A largely hydrophobic patch bordered by charged side chains poses two problems for a binder: it has to fit the greasy surface closely, and it has to accommodate the charges around it. The site here, on a BRCT domain-containing protein from jawed vertebrates, is of this kind, and the binder is a helical miniprotein of 77 residues. All structures and binding effects are computed, not measured, and may be mistaken.

Target sequence: MQQGNLYRICRLEKQSTTGAYQQDLFANQALIFISPKSEPPILMLEKLVELCGGKVCKTLRKAGICIGHYKGKRPAGSQYLSENWILDCITQHALCPIDGYVLE

Starting binder: SEAEEYAGLSPEEAELLYERKVDVRKLANPEEVLMEVLRKGSASKAELKYLKSYFGSSAEFYRTVHAMRIILGLPPQ

Each variant is made from the best design so far and compared with it. A change is carried forward only where stated.

The first variant changes Y to V at position 54, in the binder's third helix, where the tyrosine lies against target P41 and M44. Predicted affinity falls. The model finds no reliable placement for the binder, perhaps because valine cannot cover what the ring did.

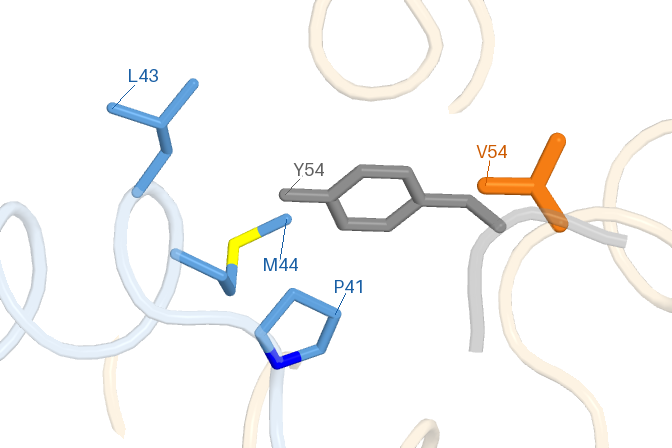
Y to V at position 54, with the old side chain in gray, the new one in orange, and target P41, L43 and M44 in blue. Here and below, any dashes link polar atoms that lie close in one sampled model; the text counts only contacts that most of the models share.

In the second helix, E to L at position 31 replaces a glutamate that touches target M44. Predicted affinity rises, and the change is kept. The binder shifts, and the leucine meets target L43, M44 and K47. A nonpolar side chain probably suits this patch better than a carboxylate, which is costly to pull out of water.

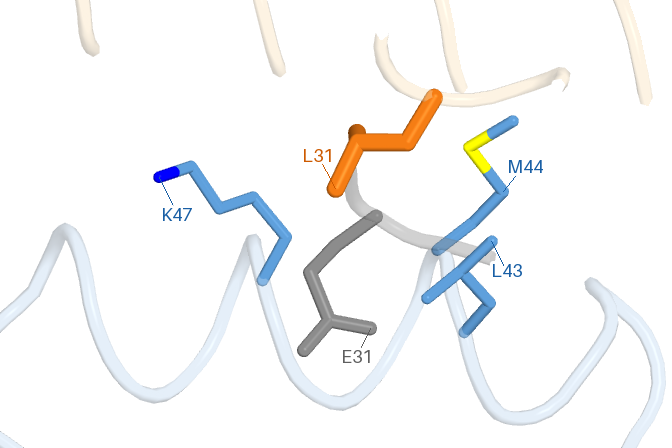
E to L at position 31, beside target L43, M44 and K47.

A to I at position 67 enlarges a fourth-helix residue that rests on target L48 and I90. This variant is far less likely to bind, by the model. No dependable pose emerges, which suggests there is too little room for a branched side chain.

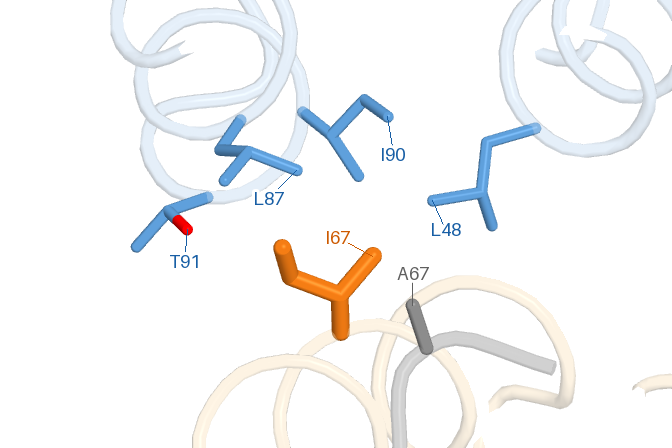
A to I at position 67, with target L48, L87, I90 and T91.

L to I at position 31 moves a branch in the side chain that covers target L43, M44 and K47. Predicted affinity is about the same, so leucine stays. Isoleucine reaches the same three residues, and hydrophobic character may matter more here than exact shape.

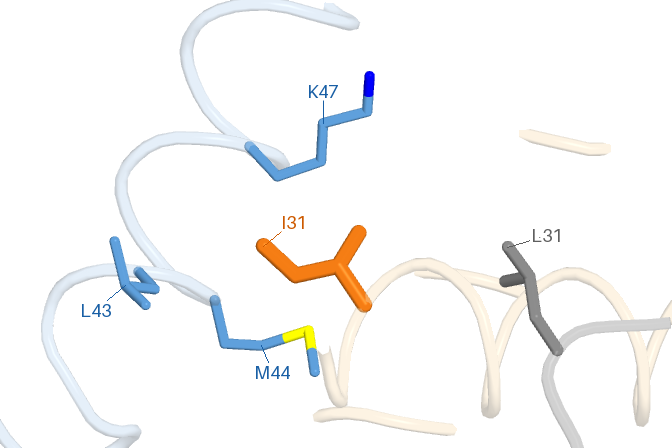
L to I at position 31, with target L43, M44 and K47.

Y to N at position 54 swaps the ring on target P41 and M44 for a small amide. The variant underperforms in silico. Its placement is uncertain, and a short polar group is probably a poor partner for proline and methionine.

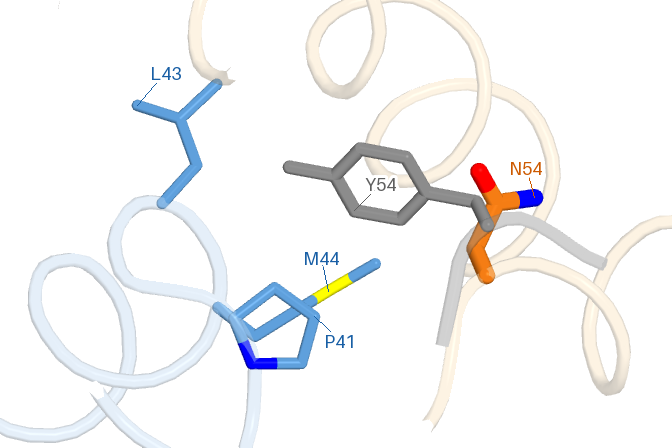
Y to N at position 54, near target P41, L43 and M44.

P to Y at position 75 alters a loop residue with no stable contact to the target. The change is predicted to be tolerated, with no clear gain, and is not kept. The tyrosine finds no lasting partner either. Binder P30 slips off target L43, apparently at little cost.

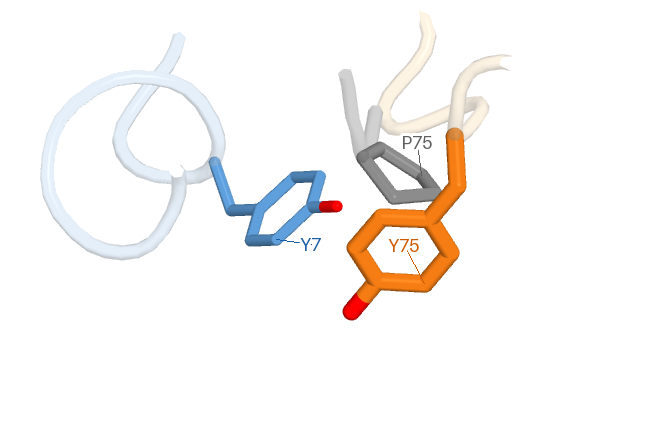
P to Y at position 75, with target Y7.

A to D at position 67 puts a carboxylate where a methyl group meets target L48 and I90. Predicted affinity falls sharply, and the model cannot settle on a pose. Burying a charge is probably costly, though the isoleucine result suggests that extra size alone may be enough to disrupt the fit.

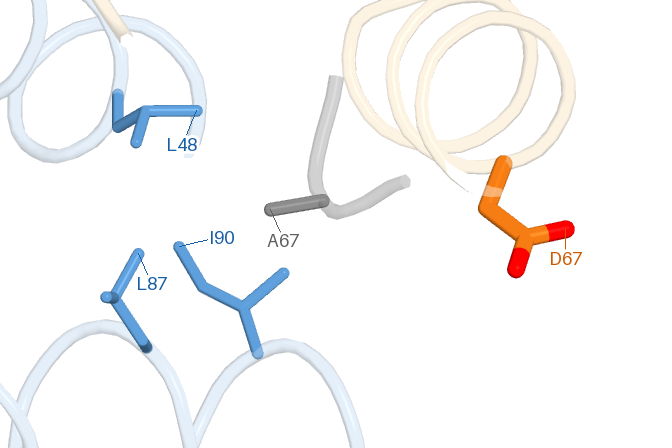
A to D at position 67, with target L48, L87 and I90.

F to Y at position 55 adds a hydroxyl to a loop residue nestled against target P40, P41 and M44. Predicted affinity is much lower. There is no trustworthy pose to inspect, but the hydroxyl may lack either space or a hydrogen-bond partner.

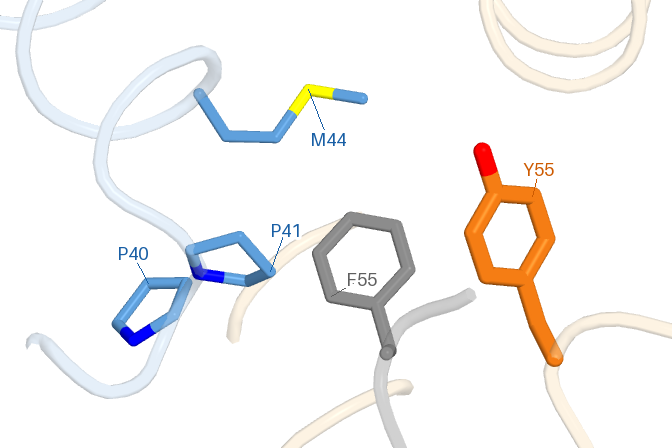
F to Y at position 55, against target P40, P41 and M44.

P to A at position 30 removes a second-helix proline that touches target L43. The change is predicted to be very damaging and leaves the binder's position unresolved. Other variants shed this contact harmlessly, so proline's real contribution may be to shape the backbone.

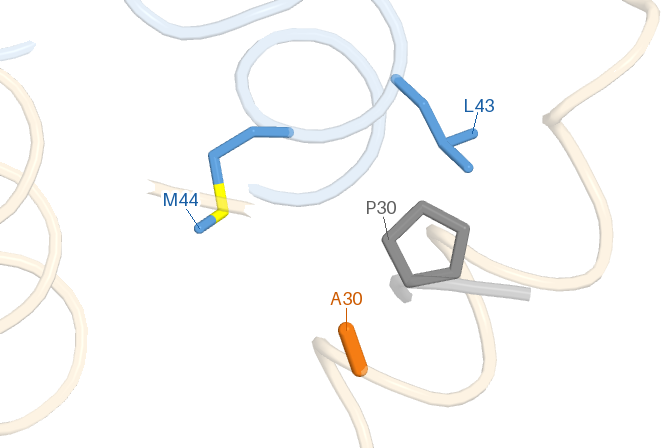
P to A at position 30, near target L43 and M44.

In the fourth helix, I to D at position 70 replaces a side chain that lies on target I90, T91 and H93. The variant underperforms badly in silico and has no convincing pose. Aspartate presumably gives up nonpolar contact while bringing charge into a partly sheltered spot.

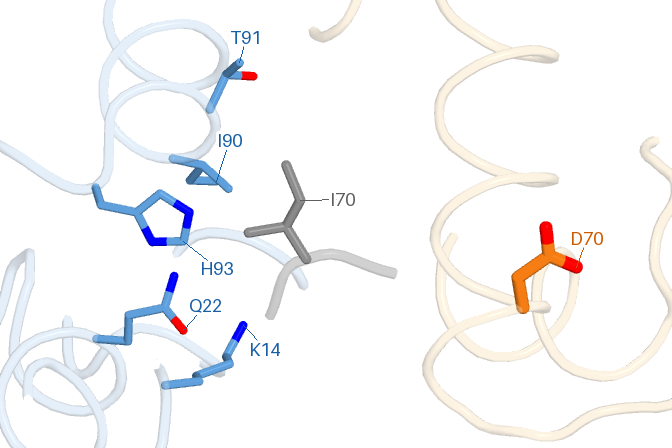
I to D at position 70, with target I90, T91 and H93.

L to I at position 34 reshapes a residue that leans on target M44. Predicted affinity falls steeply, with no reliable complex to explain why. Branching next to the backbone might disturb the helix or the binder's own core.

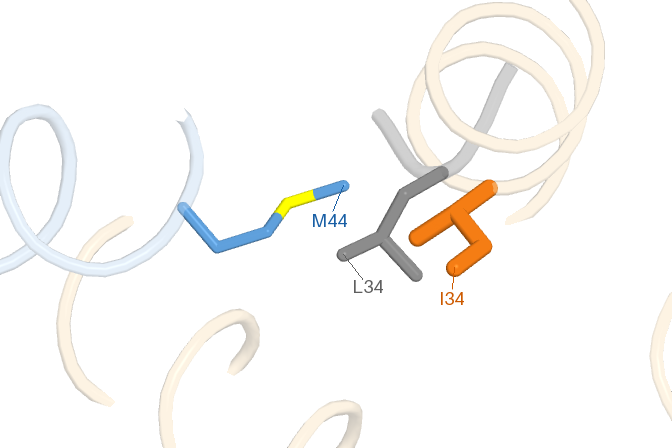
L to I at position 34, beside target M44.

I to R at position 70 offers a long, positive side chain in place of the isoleucine on target I90, T91 and H93. By the model, this variant is much less likely to bind, and its pose is uncertain. With both charges faring poorly, the loss of hydrophobic packing is a plausible common cause.

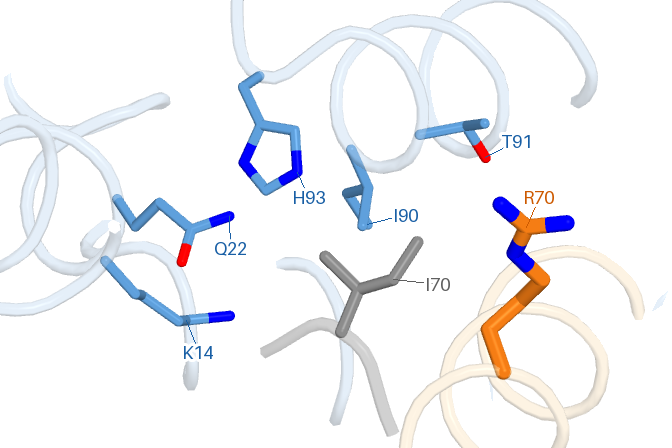
I to R at position 70, with target K14, I90, T91 and H93.

Y to L at position 54 substitutes an aliphatic side chain for the ring on target P41 and M44. Predicted affinity is lower, again without a settled pose. Since valine, asparagine and leucine all fall short, the ring's breadth or reach seems to count.

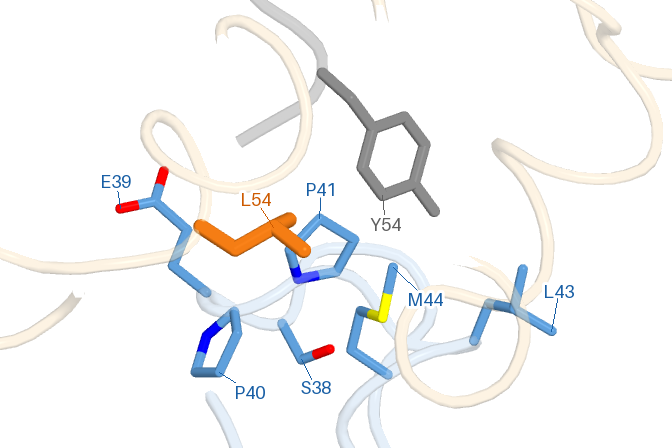
Y to L at position 54, near target P40, P41, L43 and M44.

I to T at position 70 keeps the branching of the residue on target I90, T91 and H93 but makes it smaller and more polar. The change is predicted to be severely damaging, and no clear pose results. Threonine is neutral, so this position appears to need nonpolar bulk as well as an absence of charge.

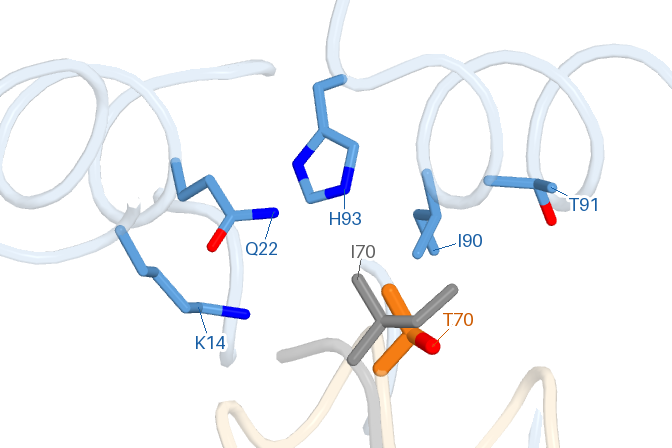
I to T at position 70, with target Q22, I90, T91 and H93.

I to A at position 71 trims a side chain that contacts target L48, L51, C52 and I90. Predicted affinity rises sharply, and the change is carried forward. The alanine touches only target L51, but the binder moves, bringing its E60 onto target P40 and its L72 onto target L51. The isoleucine may have been propping the helix away from a better fit.

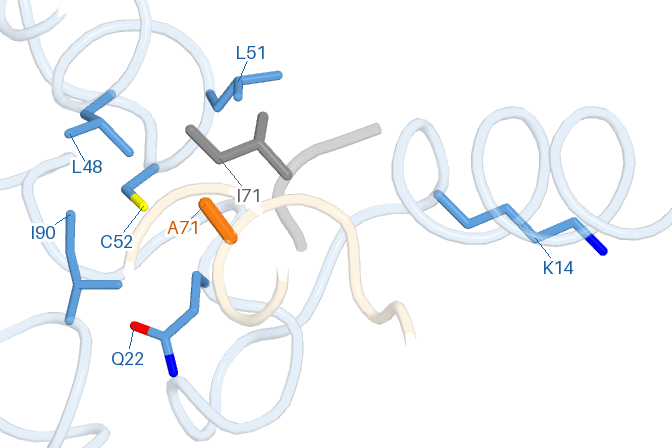
I to A at position 71, with target L48, L51, C52 and I90.

D to R at position 23 reverses the charge of a second-helix residue that has no consistent target contact. The variant strongly outperforms in silico and becomes the best design so far. The arginine lies along target P36 and K37 and hydrogen-bonds to the P36 backbone, despite the lysine's nearby positive charge.

As the pose adjusts, binder G8 and E13 form hydrogen bonds with target R61, while binder L34 and Y54 lose their target contacts. Arginine's reach probably helps anchor an arrangement that engages more of the site's polar edge.

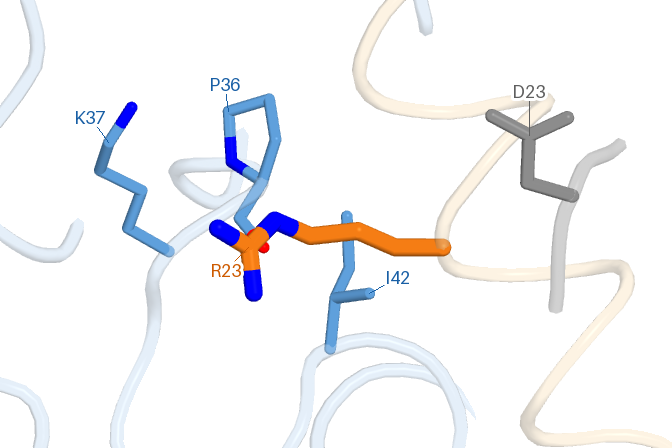
D to R at position 23, with target P36, K37 and I42.

E to W at position 13 replaces the binder glutamate that packs against target R61, forms a salt bridge with it and hydrogen-bonds to its backbone. Predicted affinity is far lower. The tryptophan makes no stable contact, binder G8 lets go of target R61, and binder L16 leaves target F33 and Y70. Binder L34 and Y54 regain their contacts, but that apparently cannot make up for the lost anchor.

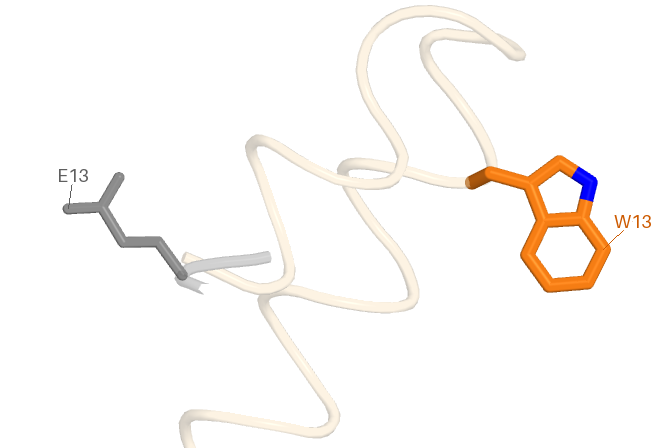
E to W at position 13 of the binder.

E to I at position 12 changes a residue that only grazes target G72 and K73. Predicted affinity is essentially unchanged, and glutamate stays. The isoleucine rests against target K71, a peripheral contact that seems to add little.

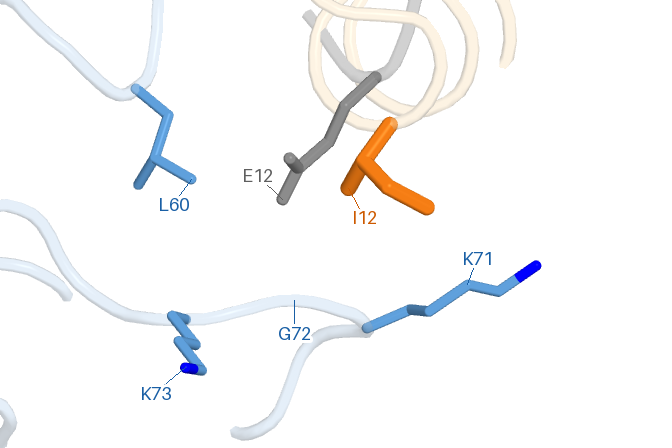
E to I at position 12, near target K71, G72 and K73.

E to Q at position 36 neutralizes a second-helix residue with no steady partner on the target. The variant underperforms by a wide margin in silico. Glutamine has no partner either, but the pose shifts: binder R23 loses its packing against target P36 and K37, while new contacts form elsewhere, including on target M44. The contacts at position 36 do not explain this, and the charge may act within the binder.

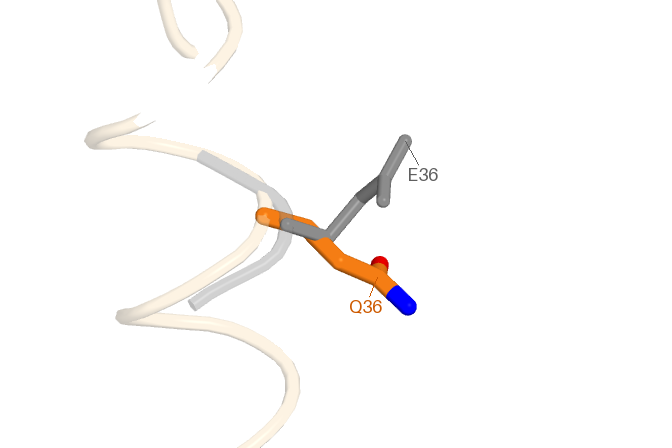
E to Q at position 36 of the binder.

The best design overall combines E to L at position 31, I to A at position 71 and D to R at position 23. Its predicted affinity is far higher than the starting binder's, and its interface is modelled with confidence.

Final binder: SEAEEYAGLSPEEAELLYERKVRVRKLANPLEVLMEVLRKGSASKAELKYLKSYFGSSAEFYRTVHAMRIALGLPPQ

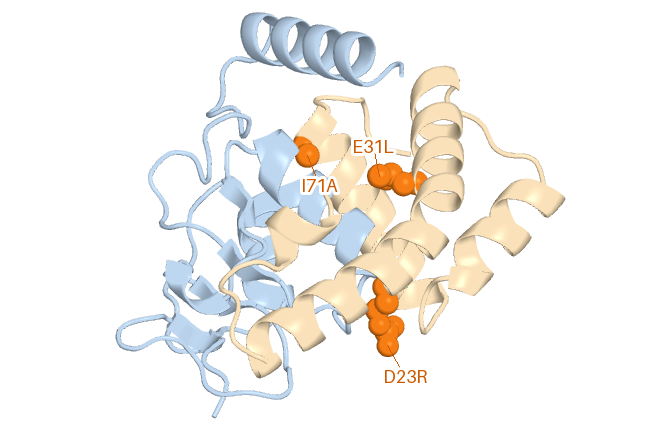
The final complex, with the target in pale blue, the binder in pale orange and the side chains that differ from the start as orange spheres.

Against this target, the predictions favor a hydrophobic center with carefully sized side chains. On the binder, that means leucine or isoleucine at 31 for target L43, M44 and K47, phenylalanine at 55 for target P40, P41 and M44, and isoleucine at 70 for target I90 and T91. Positions 67 and 71, facing target L48 and L51, do best as alanine among the residues tried.

Around the edge, the predictions favor specific polar partners: binder R23 for the backbone of target P36, and binder E13 for target R61. Binder E19, R20 and R63 also form modelled salt bridges with target K37, E46 and D88, respectively, though no variant tests them. Binder positions 12 and 75 each tolerate the one substitution tried.

The changes to avoid, by the model, are added bulk at 67 or 71, polar or charged residues at 70, and a hydroxyl at 55. The predictions also favor keeping binder P30, L34, E36 and Y54, even though none makes a steady contact with the target in the final complex.